# A nanobody against a Lamiales Bet v I/Major latex protein domain

An aspartate sits on a strand of the target, a negative charge close to a patch of valine, leucine and isoleucine. The target is a Bet v I/Major latex protein domain-containing protein from Lamiales, and the binder is a 113-residue nanobody.

Target sequence: MGKLVSQISIRWEGEVFQLFLSPNHFSNICPDIIHSVDLVASQWGSVDSIILWNYNIEIIEAVNYENKSIRYKVIEGDVMQVYNEFKICVDVSAINEEENLVTWTNEYDKKSEAMPEPTLILEAGLAMTKQIENHPIIFPN

Starting nanobody: DVQLVESGGGLVQPGGSLRLSCAASESSFISGGMAWYRQGPGEQRELVAVITSKGEPLYADSVKGRFTISRDNAKNMVYLLMSNLRPEDTAVYYCNRNRNGPWGQGTQVTVSS

Predicted structure:
Amino acid sequence: MGKLVSQISIRWEGEVFQLFLSPNHFSNICPDIIHSVDLVASQWGSVDSIILWNYNIEIIEAVNYENKSIRYKVIEGDVMQVYNEFKICVDVSAINEEENLVTWTNEYDKKSEAMPEPTLILEAGLAMTKQIENHPIIFPN
Amino acid sequence: DVQLVESGGGLVQPGGSLRLSCAASESSFISGGMAWYRQGPGEQRELVAVITSKGEPLYADSVKGRFTISRDNAKNMVYLLMSNLRPEDTAVYYCNRNRNGPWGQGTQVTVSS
């Protein structure tokens, strides 16, 4: 069981955690990284909802609204060729009124010791988070 | 570029059934998860069903219990069996990996009372 963690601080006047609860906005925020987001089943932001991100199918396994934490389980995608299990956690904590620390965690089980660490997947998460700063707050939701 | 070919659409009465088929010009395009979308008159494309590479189906609430997505990986085909069709199922149906891919011509399904 492997674990890789990275953090990025961003300045944005909106509620950062709400973007991760309702991720459909990311195709407008960072279209070069996130080309499409579809809700397959259930409701945005709810446990057991199923989301199609680009080519990945992910289920929300847990949400902690007090700690602003979400855990996704990947059930389909290229990572499943490398890993037996792959989970993505996003945590948002306030540094001050406009600044938030966003923590990305990958939890994984490699199919073999030869398989790479998921550094590119983690870097993609950080890159999409950085793009939030450029997004106008005037968009609803 | 990958060419997607949807087929099997037609005119059917409410309560009827149709089976749609999807093929891609390159087998690598259909090796992963696949989806069916539909677009009704004046509407945006909407996700209808998804099937994982291992054959696990997932459905939008509007079609759950009436539609069955399946795949034949040996033939690189994806199917949508539509049962108990309703007028609101009238649409052009498309297959793809996600919303941001090349689109085929689609196949028209018309449910008319």
């Amino acid at each position: 069981m492997g674990k890789l963690v990275s953090q990025i601080s961003i300045r944005w006047e909106g509620e950062v955690f709400q973007l991760f609860l309702s991720p459909n906005h990311f195709s407008n925020i960072c279209p070069d990284i996130i080309h499409s987001v579809d809700l397959v089943a259930s409701q945005w932001g709810s446990v057991d909802s199923i989301i199609l991100w680009n080519y990945n199918i992910e289920i929300i396994e847990a949400v902690n609204y007090e700690n602003k934490s979400i855990r996704y389980k990947v059930i389909e995608g290229d990572v499943m060729q490398v890993y037996n299990e792959f989970k993505i956690c996003v945590d948002v904590s306030a540094i001050n009124e406009e600044e938030n620390l966003v923590t990305w965690t990958n939890e994984y089980d490699k199919k073999s010791e030869a398989m790479p660490e998921p550094t590119l997947i983690l870097e993609a998460g950080l890159a999409m988070t950085k793009q939030i700063e450029n997004h106008p707050i005037i968009f609803p939701n | 570029d990958v060419q997607l070919v949807e087929s099997g659409g037609g005119l059917v009465q409410p309560g009827g059934s149709l089976r749609l088929s999807c093929a891609a010009s390159e087998s690598s395009f259909i090796s992963g998860g696949m989806a069916w979308y539909r677009q009704g008159p004046g509407e945006q494309r909407e996700l209808v069903a998804v099937i994982t590479s291992k054959g696990e189906p997932l459905y939008a609430d509007s079609v759950k219990g009436r539609f069955t997505i399946s795949r034949d990986n040996a033939k690189n085909m994806v199917y949508l069996l539509m049962s108990n069709l309703r007028p609101e199922d009238t649409a052009v149906y498309y297959c793809n990996r996600n919303r941001n891919g090349p689109w085929g011509q689609g196949t028209q399904v018309t449910v008319s009372s």

All structures are computed, and every change in binding is a model's estimate rather than a measurement. Numbering runs sequentially along each chain, not by an antibody scheme. Residues belong to the binder unless marked as the target's.

## 1. G33L

Q: G33, in CDR1, only grazes target E76. If G33L were adopted, would it be worth keeping?

A: Yes, predicted binding improves, and this mutant becomes the current lead. Leucine rests against target L52, I57 and E76, probably filling space that glycine leaves empty. Framework A60 and D61 gain hydrogen bonds to the backbone of target V40 and S42, while V50 and T52 ease away from target I57 and E76, respectively.

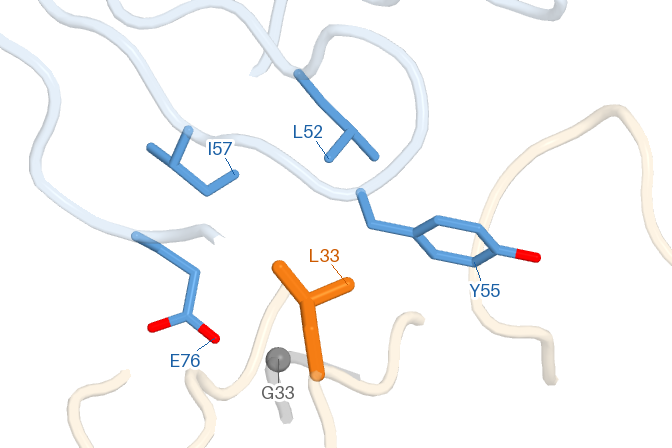
G33L, with the old side chain gray, the new one orange, and target L52, Y55, I57 and E76 blue. Only one of the repeated predictions is pictured each time, with dashes for its possible hydrogen bonds; some don't hold up in repeat predictions, and the text doesn't count them.

## 2. L58R

Q: L58, in CDR2, lies against target I50 and I57. Can I order L58R without worrying about losing binding?

A: No, predicted binding drops sharply. The mutant cannot be placed reliably on the target, plausibly because a charge is costly to bury between isoleucines.

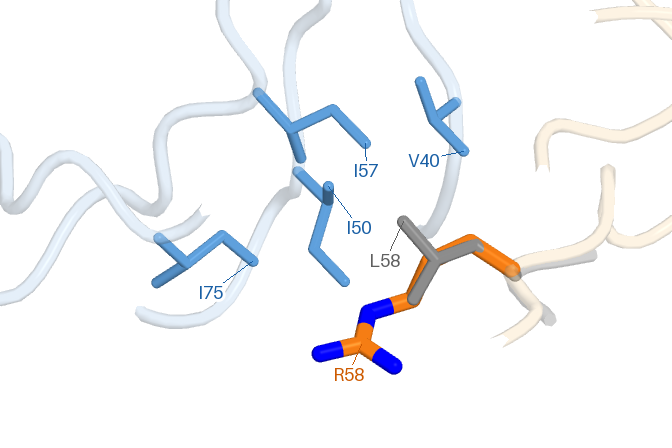
L58R with target V40, I50, I57 and I75.

## 3. L33I and S53E

Q: L33 contacts target L52, I57 and E76, and S53 in CDR2 hydrogen-bonds to that glutamate. Does the L33I/S53E mutant retain, exceed or fall short of the current lead's binding?

A: It is predicted to fall far short, with no dependable structure. E53 may repel target E76, or isoleucine's branch near the backbone may fit poorly; the effects cannot be separated.

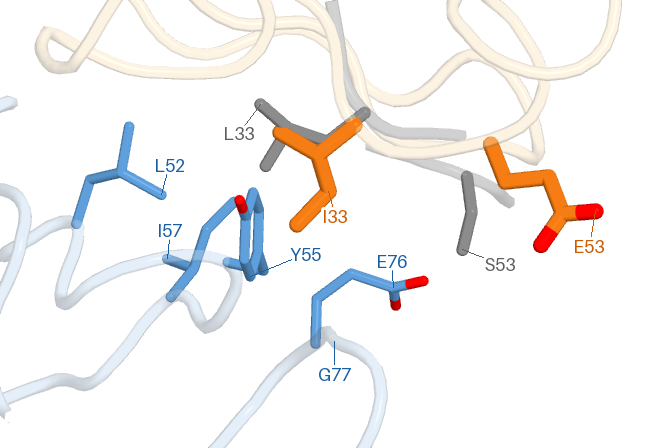
L33I and S53E with target L52, I57 and E76.

## 4. Y59F and N100T

Q: Y59 in CDR2 brushes target V40 and A41, while N100 in CDR3 leans on target H35. Would Y59F with N100T bind better or worse than the current lead?

A: Better, by prediction, and both substitutions carry forward. T100 meets target S36 as well as H35, while F59 keeps the same faint contacts. Threonine may fit the loop's end more closely, but neither substitution can take the credit alone.

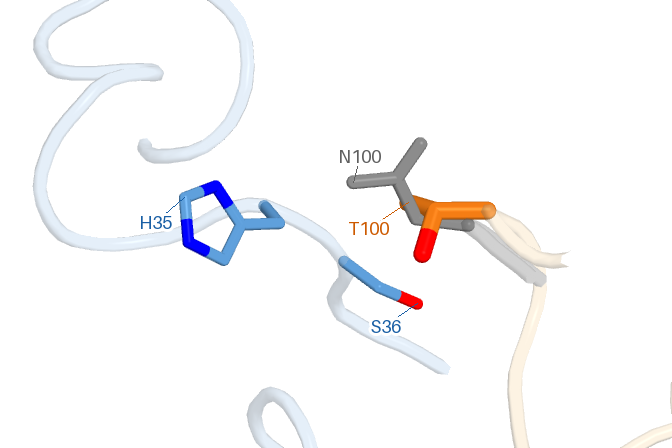
N100T with target H35 and S36.

## 5. L33H

Q: L33 sits against target L52, I57 and E76. Would L33H be worth keeping?

A: Yes, predicted binding improves greatly, and H33 joins the current lead. Histidine keeps those neighbours and adds target Y55, while R99 gains packing against target D38. A compact, polar ring probably suits a spot bordered by aliphatic, aromatic and acidic side chains.

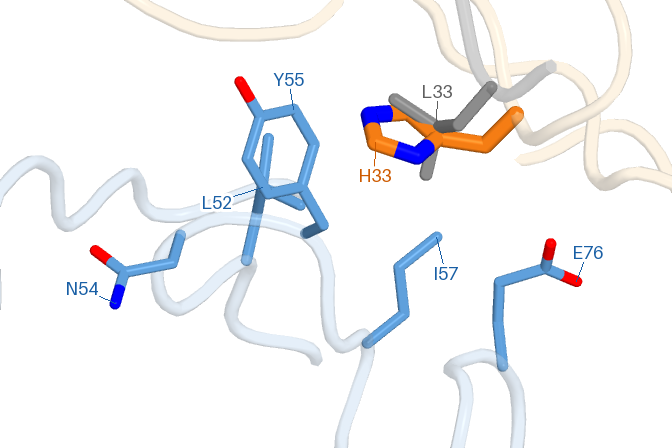
L33H with target L52, Y55, I57 and E76.

## 6. R97N

Q: R97, in CDR3, rests on target Y55. Can I order R97N without risking binding?

A: No, binding is expected to fall steeply, and no trustworthy complex emerges. Asparagine may be too short to replace arginine against the aromatic ring, and it lacks the positive charge that such rings attract.

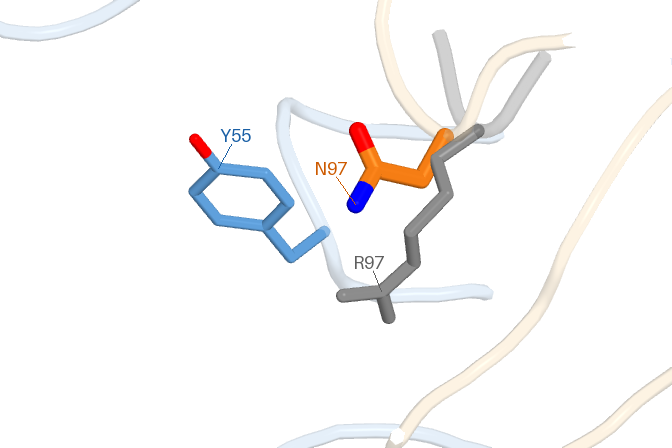
R97N with target Y55.

## 7. H33V and L58V

Q: H33 touches target L52, Y55, I57 and E76, and L58 now spans target V40, I50 and I57. Does H33V with L58V match, exceed or fall short of the current lead?

A: Its modelled binding falls far short. V33 no longer reaches target L52 or Y55, and V58 loses target I57. Both valines look too small, though their shares of the loss are unknown.

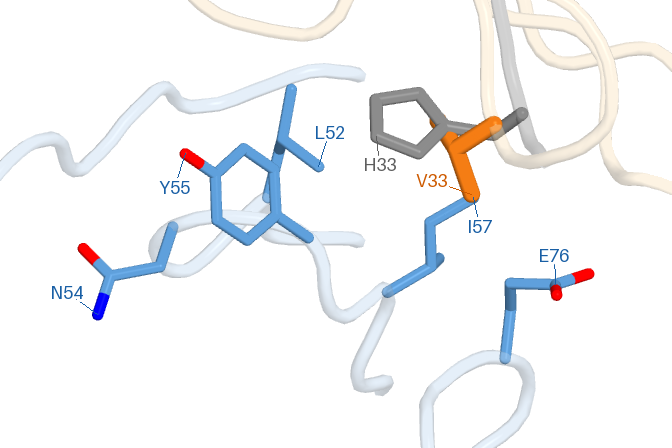
H33V with target L52, Y55, I57 and E76.

## 8. H33Y and T52P

Q: H33 nestles among target L52, Y55, I57 and E76, and T52 in CDR2 skims the last two. Would H33Y with T52P bind better or worse?

A: Far worse, according to the prediction, which yields no reliable arrangement. Tyrosine may crowd the site, or proline may distort CDR2 beside S53.

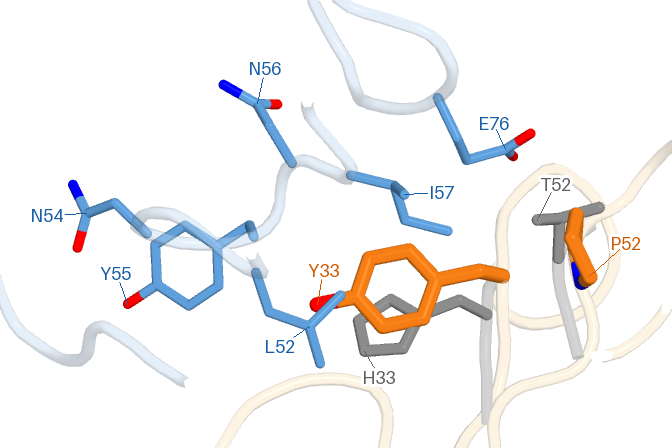
H33Y and T52P with target L52, Y55, I57 and E76.

## 9. R99Q

Q: R99, in CDR3, forms a salt bridge with target D38 and a backbone hydrogen bond to target S36. If adopted, would R99Q be worth keeping?

A: No, computed binding declines heavily. Glutamine hardly reaches either residue, and packing is lost between Y37 and target D38 and between N98 and target S36. The charge pair probably steadies the surrounding contacts too.

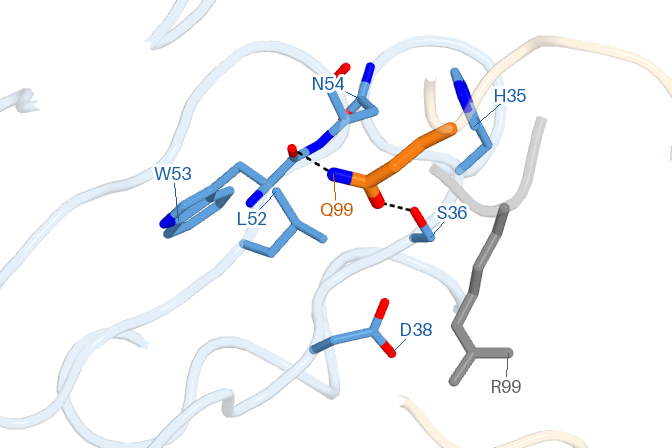
R99Q, with the old binder laid onto the new pose, near target S36 and D38.

## 10. G32D and L58V

Q: G32, in CDR1, lightly touches target E76, while L58 covers target V40, I50 and I57. Can I safely order G32D with L58V?

A: No, a large drop in binding is predicted, and the placement is uncertain. Aspartate could repel target E76, and valine could leave the hydrophobic patch partly uncovered. Either or both may be responsible.

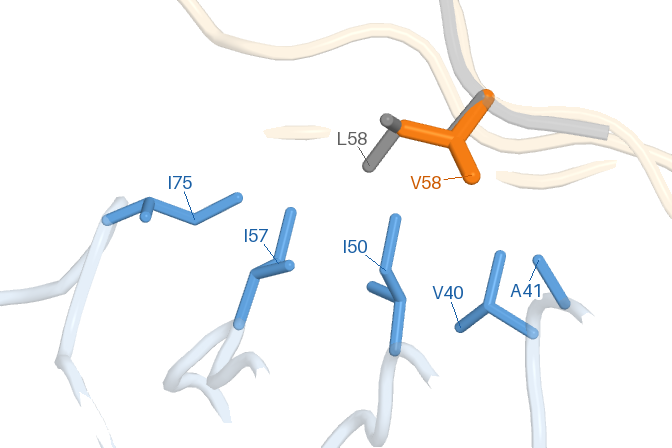
L58V with target V40, I50 and I57.

## 11. L58W

Q: L58 meets target V40, I50 and I57. Does L58W retain, exceed or fall short of the current lead's binding?

A: It falls far short in the model. Tryptophan keeps those contacts and adds target A41, but A60 and D61 lose their hydrogen bonds to the backbone of target V40 and S42. The bulky ring may wedge the chains apart there, outweighing its extra contact.

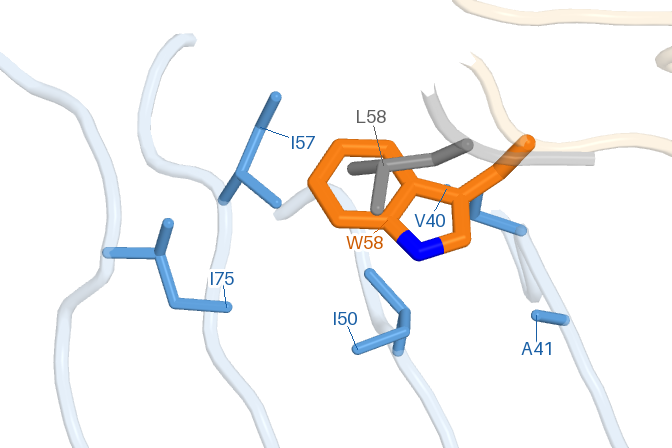
L58W with target V40, A41, I50 and I57.

## 12. N98G

Q: N98, in CDR3, contacts target S36 and Y55 and hydrogen-bonds to the backbone of target N54. Would N98G bind better or worse?

A: Predicted binding is much worse. Glycine only grazes target S36, L52 and N54. The A60 and D61 hydrogen bonds disappear, as does Y37's packing against target D38. H33 gains a hydrogen bond to the backbone of target Y55 and R99 settles against target S36, but these apparently cannot replace asparagine's anchoring amide.

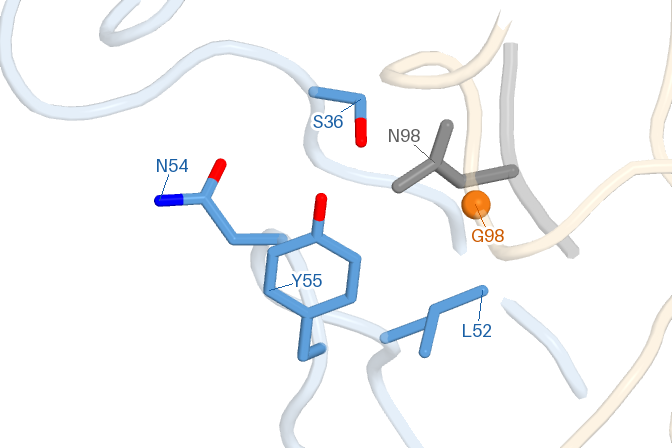
N98G with target S36, L52, N54 and Y55.

## 13. R97S

Q: R97 lies against target Y55. Would R97S be worth adopting?

A: No, modelled binding declines sharply, leaving no credible structure to inspect. Like asparagine, serine is short and neutral, which suggests that polarity alone cannot stand in for arginine.

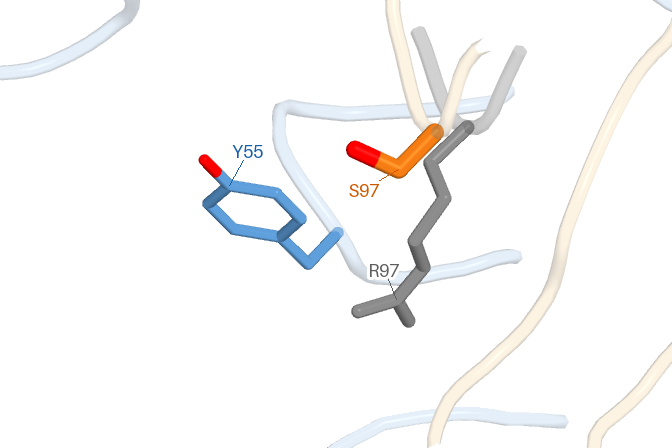
R97S with target Y55.

## 14. G32M and R97A

Q: G32 just reaches target E76, and R97 contacts target Y55. Can I order G32M with R97A without losing binding?

A: No, predicted binding falls a long way, and the complex is poorly defined. Losing arginine could be enough, given mutants 6 and 13, but methionine may contribute.

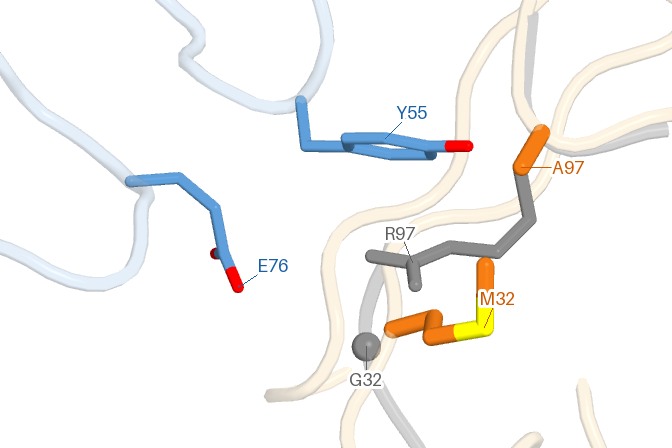
R97A and G32M with target Y55 and E76.

## 15. S53I and L58F

Q: S53 hydrogen-bonds to target E76 through both backbone and side chain, and L58 rests on target V40, I50 and I57. Does S53I with L58F match, exceed or fall short of the current lead?

A: Its computed binding falls far short. I53 keeps the backbone bond but trades the hydroxyl's bond for packing, and F58 contacts target I50 and I75 instead of leucine's set. H33 loses its packing against target E76, and R99 its backbone bond to target S36. New packing by V50, T52 and R99 seemingly cannot compensate, though the blame cannot be divided between the substitutions.

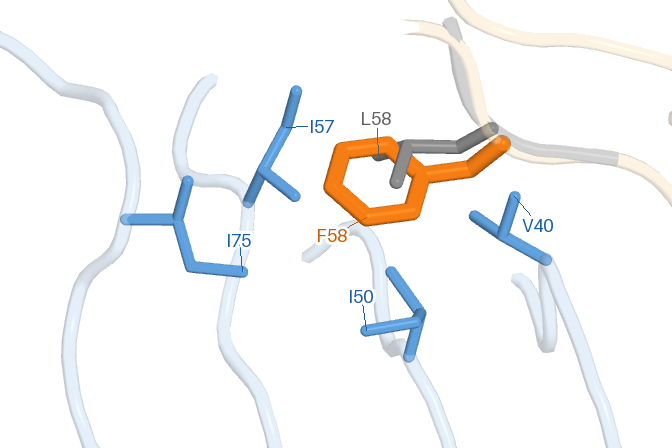
L58F with target V40, I50, I57 and I75.

## 16. G32F

Q: G32 makes only glancing contact with target E76. Would G32F bind better or worse than the current lead?

A: Much worse, the model predicts, with no convincing placement. There may be no room for a ring, or CDR1 may need a backbone shape that glycine adopts most easily.

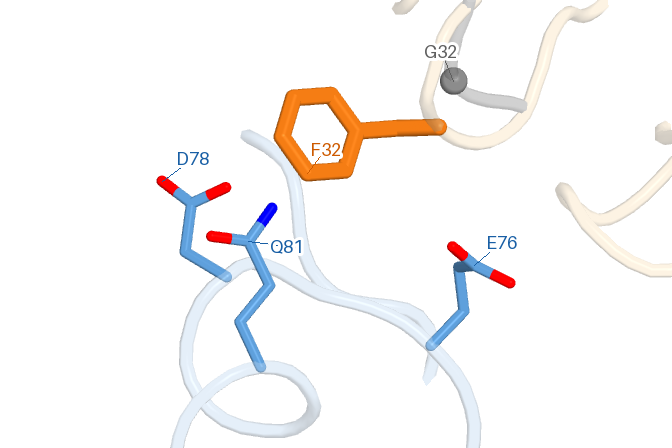
G32F with target E76, D78 and Q81.

## 17. H33M

Q: H33 contacts target L52, Y55, I57 and E76. If H33M were adopted, would it be worth keeping?

A: No, predicted binding declines greatly. Methionine loses target I57 while keeping the others, and target S36 loses N98's packing and R99's backbone bond. Reaching target Y55 is evidently not enough; histidine's flat shape or polarity probably matters too.

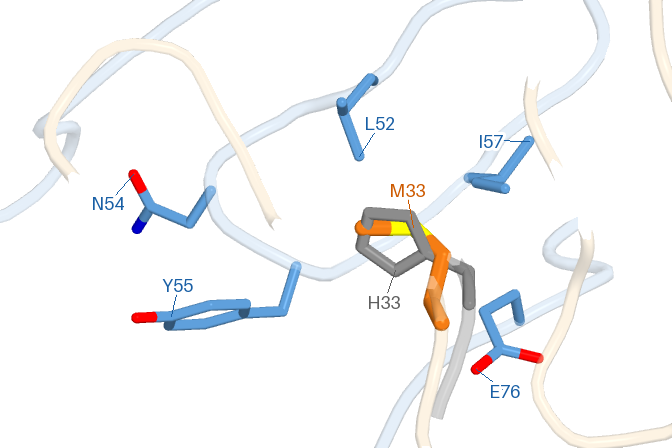
H33M with target L52, Y55, I57 and E76.

## 18. G32A and F59Y

Q: G32 skims target E76, and F59 brushes target V40 and A41. Can I order G32A with F59Y without worrying about binding?

A: No, binding is expected to drop steeply. Both positions keep their faint contacts, so these do not explain the result. A need for glycine would fit mutant 16, but the restored tyrosine hydroxyl could also matter.

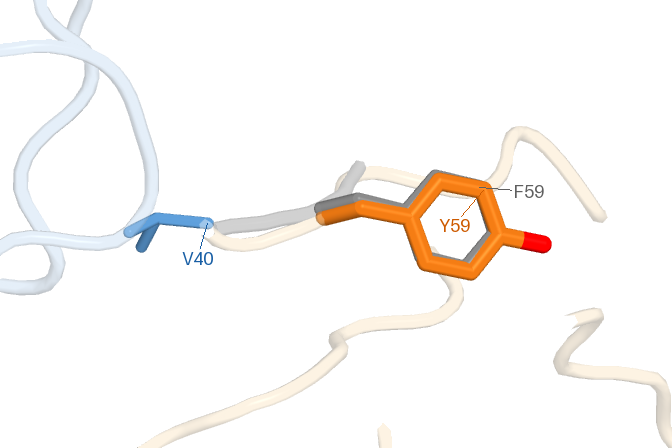
F59Y with target V40.

## What this target wants

The best design overall is mutant 5, which carries G33H, Y59F and N100T. Its interface is modelled with confidence, and its predicted binding is far better than the starting nanobody's.

Final sequence: DVQLVESGGGLVQPGGSLRLSCAASESSFISGHMAWYRQGPGEQRELVAVITSKGEPLFADSVKGRFTISRDNAKNMVYLLMSNLRPEDTAVYYCNRNRTGPWGQGTQVTVSS

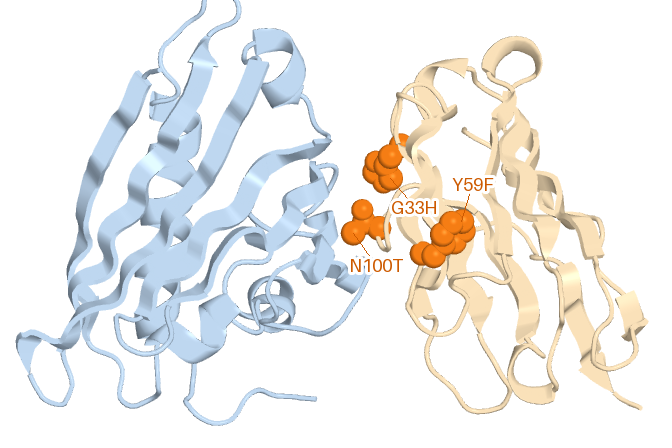
The whole final complex, with the target pale blue, the binder pale orange and the side chains that differ from the start as orange spheres.

The predictions favor histidine at 33, among target L52, Y55, I57 and E76, and a medium-sized aliphatic leucine at 58, over target V40, I50 and I57. In CDR3 they favor arginine at 97 against target Y55, asparagine at 98 for the backbone of target N54, and arginine at 99 to pair with target D38. F59 and T100 are supported only as a pair.

Hydrogen bonds complete the modelled interface, from Y37 to target D38, from S53 to target E76, and from A60 and D61 to the backbone of target V40 and S42. The predictions argue against charge or great bulk at 58, shorter neutral side chains at 97 and 99, and removing the amide at 98. They also favor keeping glycine at 32, although only phenylalanine is tested there alone.